A phenylalanine stands out from one helix of the target, a DUF222 domain-containing protein from Streptomycetaceae, in a hydrophobic patch bordered by arginines. A 69-residue minibinder is modelled against this patch. All structures and binding changes described here come from computed predictions, not measurements.

Target sequence: MNSADRLSRVDALLGIAVDGAAAAIPGGPGDVSAPHNRAAAFLLRRALEDRLDSILGARHPVLLRCAARTRIAWLAQHVGTASAGRYATTWHCLSLACHYHRSVLPPTRAELRGWRDDVAAVLRELPTP

Starting binder: SSEKVIRTVMDLAEQLQEGRISPDGVKRVVRENAEDFRAAKPELLDVYLDILSALSGVSLRTFKEILGV

Folding the sequences together gives this model.
């Protein structure tokens, strides 16, 4: 699956009218926006990871086995520190939002739309494999 | 409904990340809830199966075969 397909799936999630959401406590039982918002964050992070995996698969496949920090360090050397920095910052924000800890509030739709735009911008800056 | 399915998906995701369920266990839960998954809007079903596939290593094709879609 390519990164454009994942962005389309995020857009579908962010466009959903959620049954019972008006009656639900944010983050509590019955709040269906919380799980959909975390799912959107997961897909956004996957879109970034899929693009970097594709670049690495073509140019340096051994790094596919390395931690995210190592792969991002490689990216900085090959596309410049500005673009790699935008990747890293966006990836970190999404990684925090993907955390499934019950005491952590899910991301808001406003945050997700902002991150969706950030992901799209990063994808435009990175080479296509 | 979409509420039940997404909560099932995110509960499975949590169990996978904590090592509390195997890929076969995920397949079993999807099979046990197949009617709810099949009733989801197609674009949402793709999202749900993509999350489970990414975390479990089970292919999207395998999940679609389980669901008959």
């Amino acid at each position: 699956m390519n990164s454009a397909d994942r962005l389309s799936r995020v857009d579908a999630l962010l466009g959903i009218a959620v049954d019972g959401a008006a009656a639900a406590i944010p983050g509590g039982p019955g709040d269906v926006s919380a799980p959909h918002n975390r799912a959107a964050a997961f897909l956004l992070r996957r879109a970034l990871e899929d693009r970097l995996d594709s670049i690495l698969g073509a140019r340096h496949p051994v790094l596919l086995r390395c931690a995210a920090r190592t792969r991002i360090a490689w990216l900085a050397q090959h596309v410049g520190t500005a673009s790699a920095g935008r990747y890293a910052t966006t990836w970190h924000c999404l990684s925090l939002a993907c955390h499934y800890h019950r005491s952590v509030l899910p991301p808001t739709r406003a945050e997700l739309r902002g991150w969706r735009d950030d992901v799209a911008a990063v994808l435009r800056e990175l080479p296509t494999p | 409904s979409s509420e039940k399915v997404i909560r099932t998906v995110m509960d499975l995701a949590e169990q996978l990340q904590e090592g509390r369920i195997s890929p076969d266990g995920v397949k079993r839960v999807v099979r046990e809830n197949a009617e709810d998954f099949r009733a989801a809007k197609p674009e949402l079903l793709d999202v749900y199966l993509d999350i489970l596939s990414a975390l479990s290593g089970v292919s999207l094709r395998t999940f679609k075969e389980i669901l008959g879609v």

The binder initially meets the target through helices 1 and 3. On helix 1, I6 rests against target P35 and H36, and M10 against target P35, R38, A39 and Y100. On helix 3, I51, A54 and L55 gather around the phenylalanine, target F42, while binder D50 pairs with target R6 and R9. Each trial starts from the best design so far, and only improvements are carried forward.

## Trial 1: M10P + E14V

If only predicted gains in binding are worth keeping, does M10P + E14V qualify?

Result: It doesn't; predicted binding goes down. Binder M10 sits within the interface, while E14 only grazes target Y100 and R102. With both replaced, the binder cannot be placed reliably. Proline may disrupt helix 1, but the effects of the replacements cannot be separated.

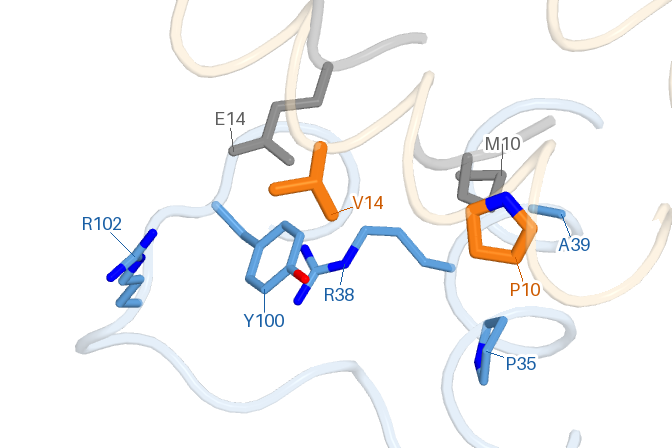
M10P + E14V near target P35, R38, A39, Y100 and R102, with old side chains gray, new ones orange and target residues blue. The close-ups each come from a single predicted structure, whose polar contacts are dashed; the description keeps to bonds found in a majority of the models.

## Trial 2: Q17E

How does Q17E affect modelled binding?

Result: Favourably; modelled binding improves. The helix 1 glutamine has no lasting partner, whereas glutamate forms a salt bridge with target R45. The side chains are similar in size, so the added negative charge probably explains the gain. Q17E is carried forward.

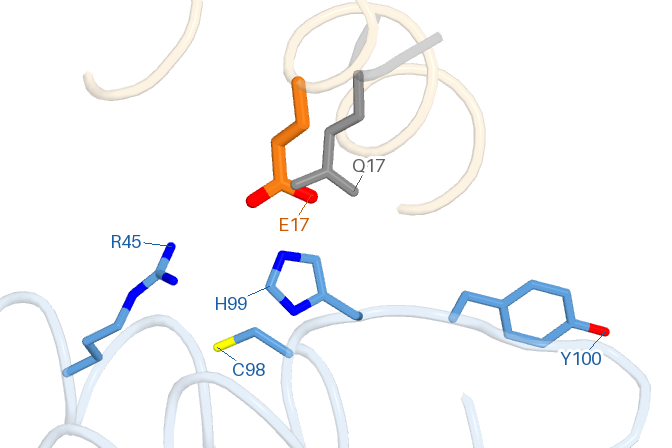
Q17E with target R45, C98, H99 and Y100.

## Trial 3: M10F

Is complex formation favoured or disfavoured by M10F?

Result: Disfavoured, in the prediction. Phenylalanine lies against target R38 and A39, as methionine does, but binder R7 loses its contact with target P35. A rigid ring may fit this space less well than a flexible chain.

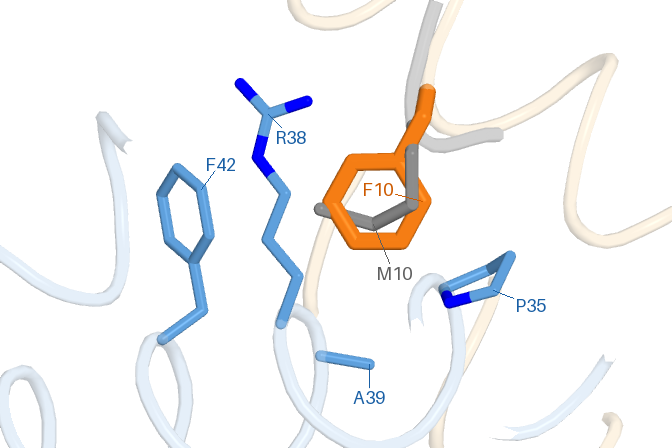
M10F with target P35, R38, A39 and F42.

## Trial 4: I51N

What is the verdict on I51N?

Result: Detrimental to predicted binding. Isoleucine on helix 3 nestles among target A39, F42 and L43, and with asparagine no dependable binding arrangement emerges. These nonpolar side chains probably leave a buried amide short of hydrogen-bond partners.

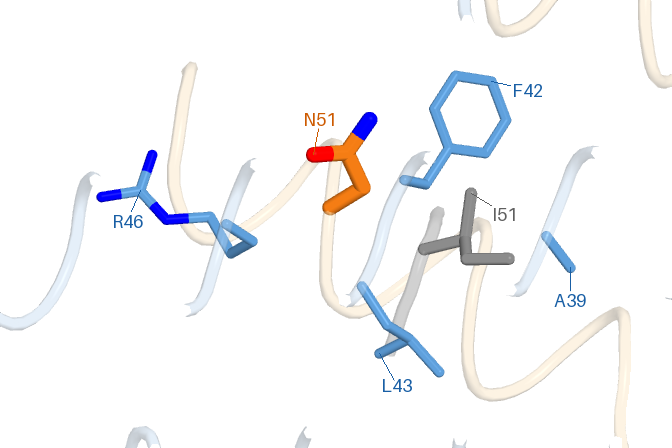
I51N with target A39, F42, L43 and R46.

## Trial 5: D46P

Does D46P strengthen the binder's hold on the target?

Result: No, computed binding stays roughly where it was. In the best design so far, this helix 3 aspartate only brushes target R9, and proline does likewise. Proline often disturbs helices, but may be tolerated this early in one.

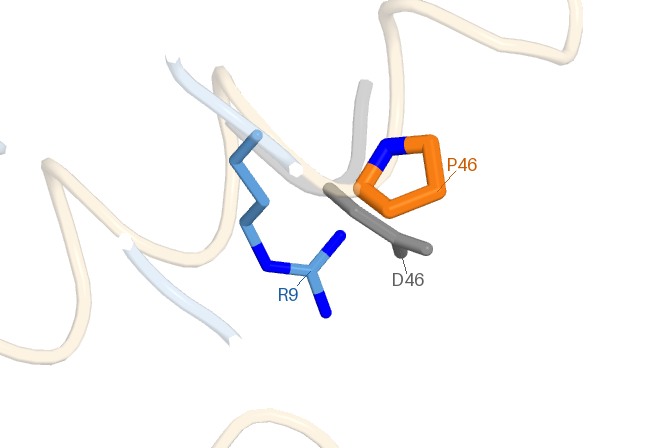
D46P beside target R9.

## Trial 6: I6D

Is I6D likely to gain or lose affinity?

Result: It is predicted to lose affinity. Isoleucine contacts target P35 and H36, while aspartate keeps only P35. The binder shifts, and its E3, R7 and L44 separate from target V32, P35 and I16, respectively. A hydrophobic side chain here seems to help seat the whole binder.

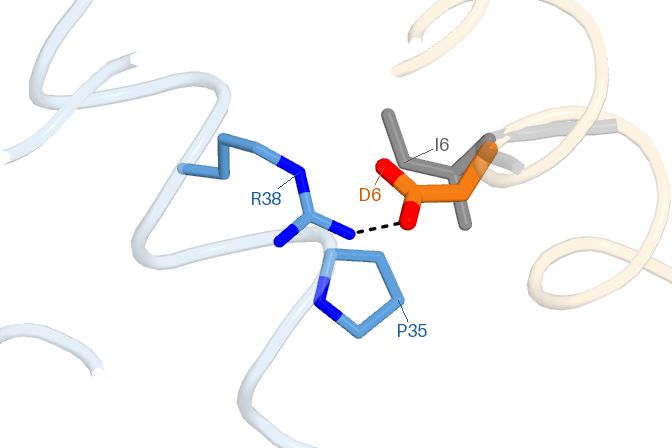
I6D with target P35 and R38, the old binder superimposed on the new pose.

## Trial 7: K41R

On a budget reserved for better binding, does K41R qualify?

Result: It doesn't; predicted binding is flat. The lysine sits in a binder loop without a consistent target contact, and arginine only skims target I16. The charge is preserved and little is added to the interface.

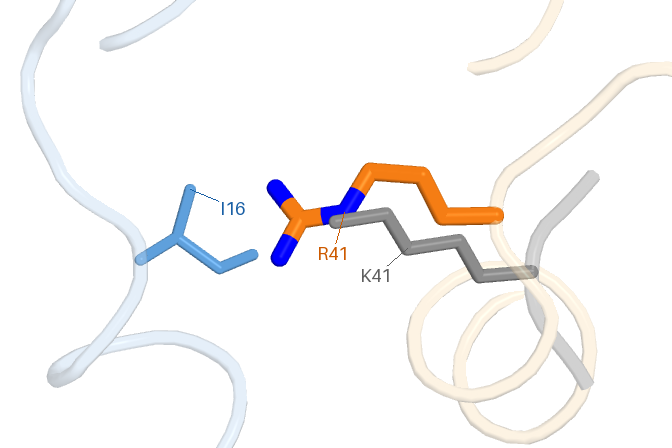
K41R beside target I16.

## Trial 8: E17Q + D50Q

What effect does E17Q + D50Q have?

Result: Strongly unfavourable; modelled binding suffers badly. The replacements neutralise binder E17, which pairs with target R45, and binder D50, which pairs with target R6 and R9. The binder's placement becomes uncertain. E17Q merely undoes the more moderate gain of trial 2, so the large drop suggests that D50 matters too, although D50Q is not tested alone.

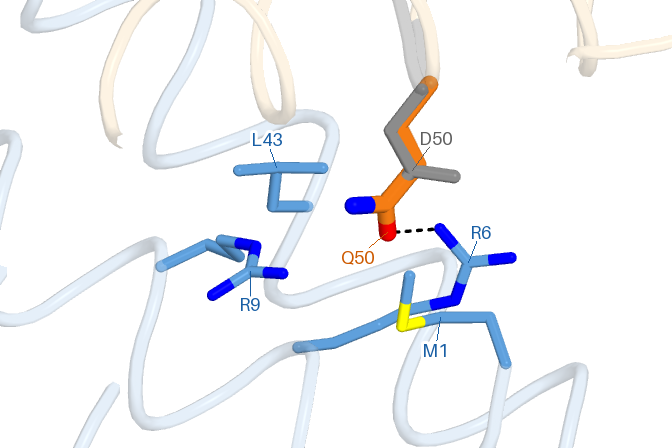
D50Q with target M1, R6, R9 and L43.

## Trial 9: L44W

Does L44W favour or disfavour the complex?

Result: The complex is predicted to be disfavoured. Tryptophan on helix 3 retains leucine's contact with target I16 and also reaches target H36, but binder V47 comes away from target R9. The extra bulk may disturb neighbouring packing by more than the new contact repays.

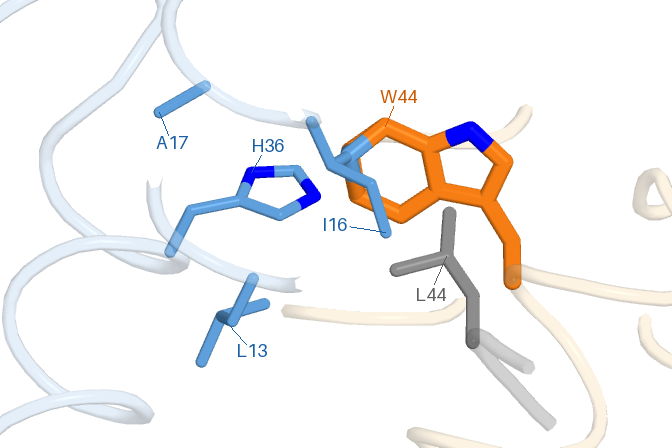
L44W with target L13, I16, A17 and H36.

## Trial 10: E17V

What is the verdict on E17V?

Result: Highly detrimental to computed binding. Valine cannot make glutamate's salt bridge with target R45, and no trustworthy complex emerges. Charge alone seems an incomplete explanation, since the starting design docks with a neutral glutamine here. Valine's short, branched, nonpolar side chain may also suit this helical position poorly.

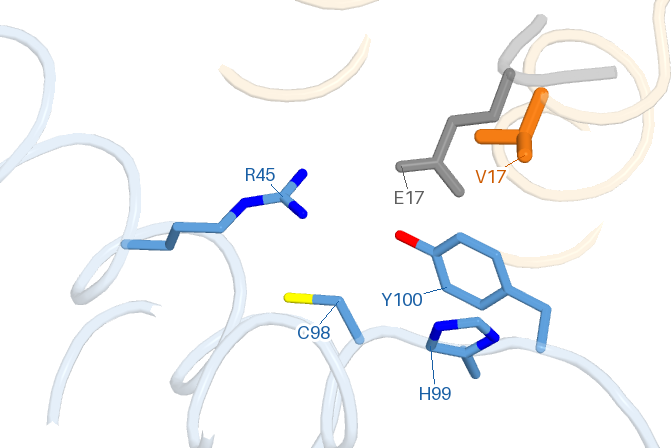
E17V with target R45, C98, H99 and Y100.

## Trial 11: E14D + L55A

Does E14D + L55A tighten the binder's grip?

Result: Yes, predicted binding strengthens greatly. On helix 1, E14 has no stable target contact, but the shorter aspartate forms a salt bridge with target R38. On helix 3, alanine gives up most of leucine's contact with target F42.

Meanwhile, binder A54 gains contact with target R46, and binder E17 trades its salt bridge with target R45 for packing against target H99. The new charge pair, the reduced bulk or both may let the helices settle better, so neither replacement takes sole credit. Both are carried forward.

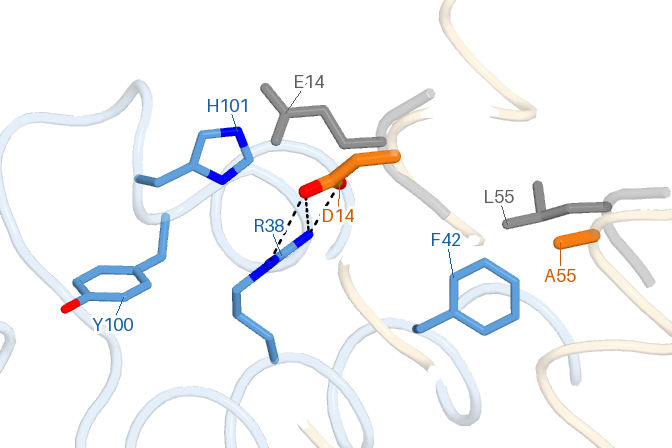
E14D + L55A with target R38, F42, Y100 and H101.

## Trial 12: I6N

Should I6N be expected to gain or lose affinity?

Result: A loss is expected. Like isoleucine, asparagine touches target H36, and it hydrogen-bonds to the backbone of target P35. Yet binder E3 and R7 again part from target V32 and P35. Together with I6D, this suggests that nonpolar packing serves this position better than a polar group, charged or not.

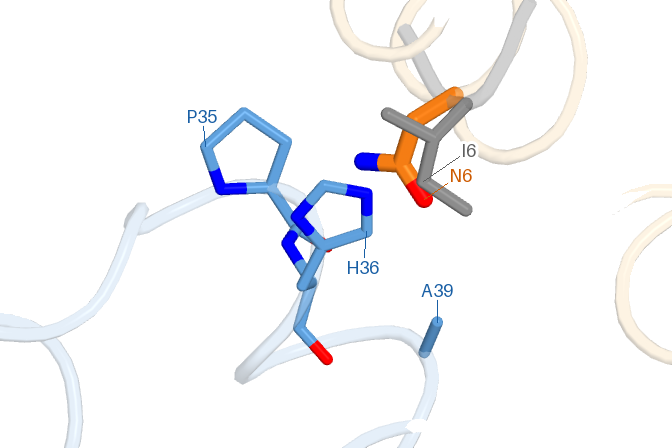
I6N with target P35, H36 and A39.

## Trial 13: M10D

If only stronger binders make the cut, does M10D?

Result: It doesn't; predicted binding falls sharply. Methionine lies along target R38 and A39, whereas the aspartate variant finds no convincing placement. Despite the nearby arginine, this position probably needs nonpolar bulk, and burying a short, charged side chain is costly.

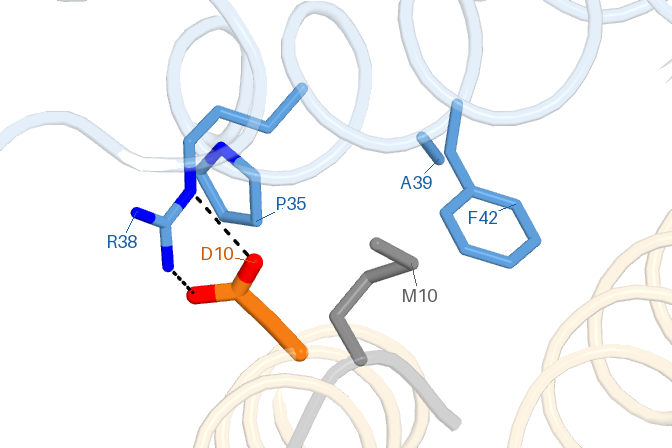
M10D with target P35, R38, A39 and F42.

## Trial 14: E18M

How is the effect of E18M best described?

Result: Neutral; modelled binding is essentially unaltered. Neither side chain at this helix 1 position engages the target consistently. Binder E17 loses its packing against target H99, at no evident cost.

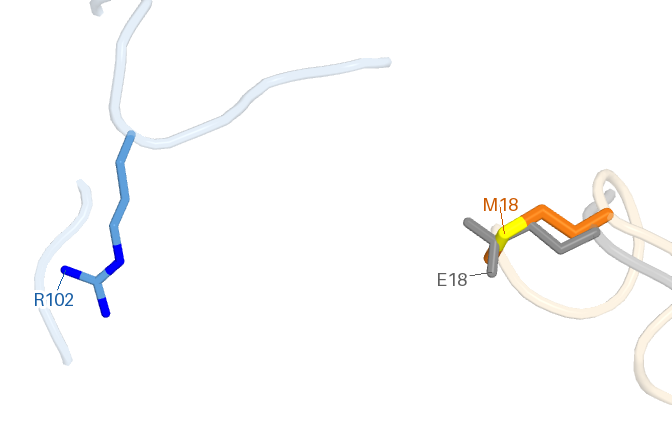
E18M beside target R102.

## Trial 15: L60E

Is complex formation favoured or disfavoured by L60E?

Result: Favoured, according to the prediction. Leucine on helix 4 scarcely reaches target M1, while glutamate forms a salt bridge with target R9. Binder D50 also gains contact with target L43. Matching another arginine at the patch's edge probably accounts for the improvement. L60E is carried forward.

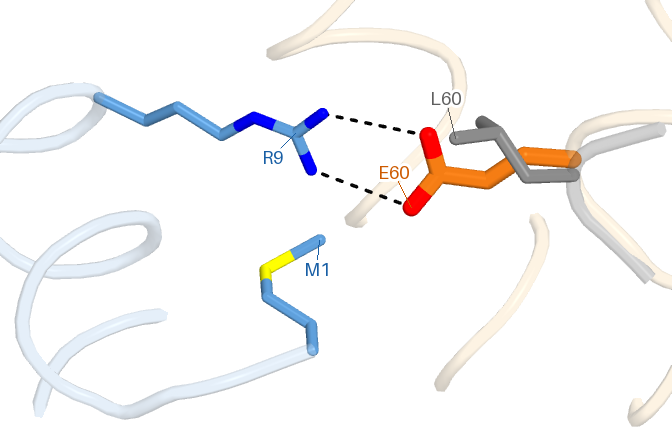
L60E with target M1 and R9.

## Trial 16: D14W

What is the verdict on D14W?

Result: Detrimental to predicted binding. Tryptophan leans on target H99, H101 and R102, but aspartate's salt bridge with target R38 is gone. The charge pair appears to be worth more here than a broad aromatic surface.

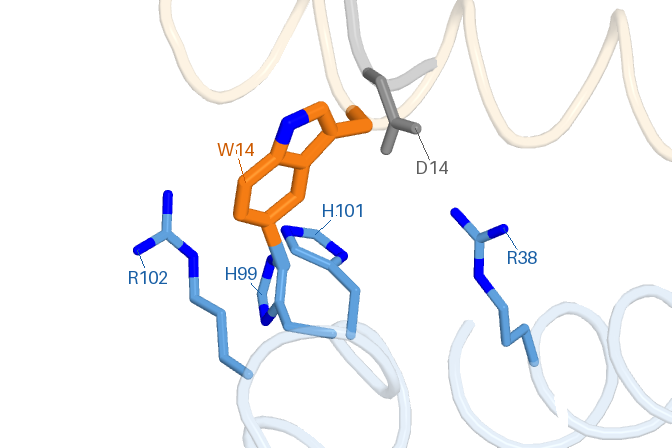
D14W with target R38, H99, H101 and R102.

## Trial 17: S2E

Does S2E strengthen binding?

Result: No, computed binding stays about level. Neither serine nor glutamate at the start of helix 1 holds a target contact. Binder R7 gains a hydrogen bond to the backbone of target D31 without clear benefit. Added negative charge seems to do little without a partner.

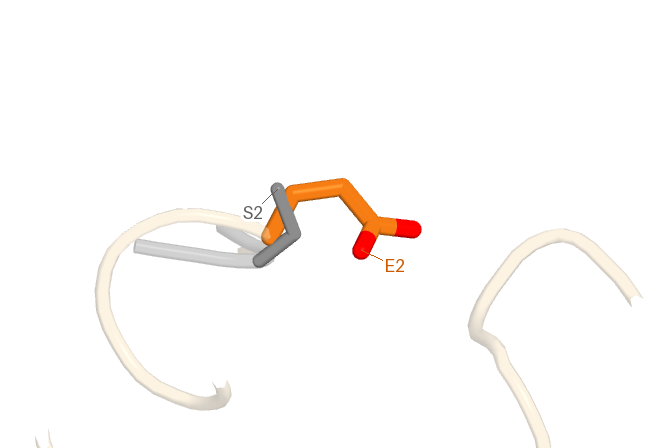
S2E, with no target residue near enough to be drawn.

## Trial 18: S2E + D46S

Is S2E + D46S likely to gain or lose affinity?

Result: Likely neither; predicted affinity holds. Binder position 2 still has no regular partner, and serine at binder position 46 only grazes target R9, as aspartate does. Neither replacement is kept.

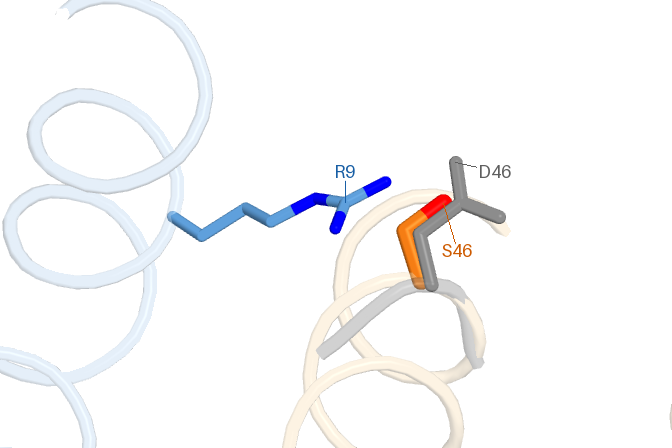
D46S beside target R9.

## The final design

The best design overall comes from trial 15 and carries E14D + Q17E + L55A + L60E. It is predicted to bind far better than the start, and its interface is modelled with confidence.

Final binder: SSEKVIRTVMDLADQLEEGRISPDGVKRVVRENAEDFRAAKPELLDVYLDILSAASGVSERTFKEILGV

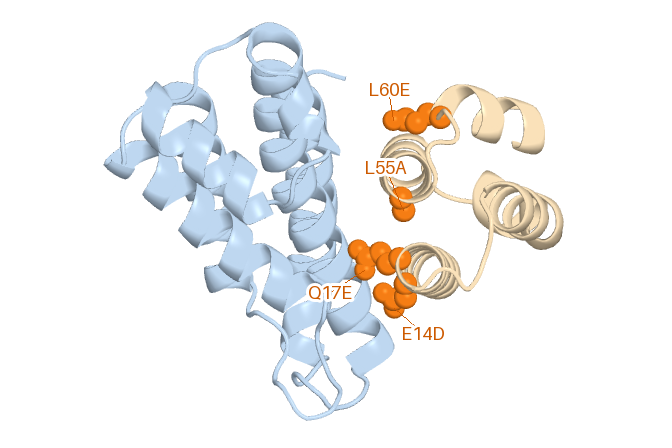
The final complex, with the target pale blue, the binder pale orange and side chains that differ from the start as orange spheres.

## What this target wants

The predictions favour a closely fitted hydrophobic centre. Binder I6 covers target P35 and H36, the flexible binder M10 lies across target P35, R38 and A39, and binder I51 meets target A39, F42 and L43. Binder L44, V47 and A54 extend this surface. Alanine is accommodated at binder position 55, though it is tested only alongside E14D.

Around that centre, they favour acidic side chains with partners in reach: binder D14 with target R38, binder D50 with target R6 and R9, and binder E60 with target R9. Binder E17 first pairs with target R45 and finally hydrogen-bonds to target H99.

The replacements tried at binder positions 2, 18, 41 and 46 make little difference. The predictions argue against polar or charged side chains at binder positions 6, 10 and 51, against bulky aromatics at 10, 14 and 44, and against removing well-paired acids from the rim.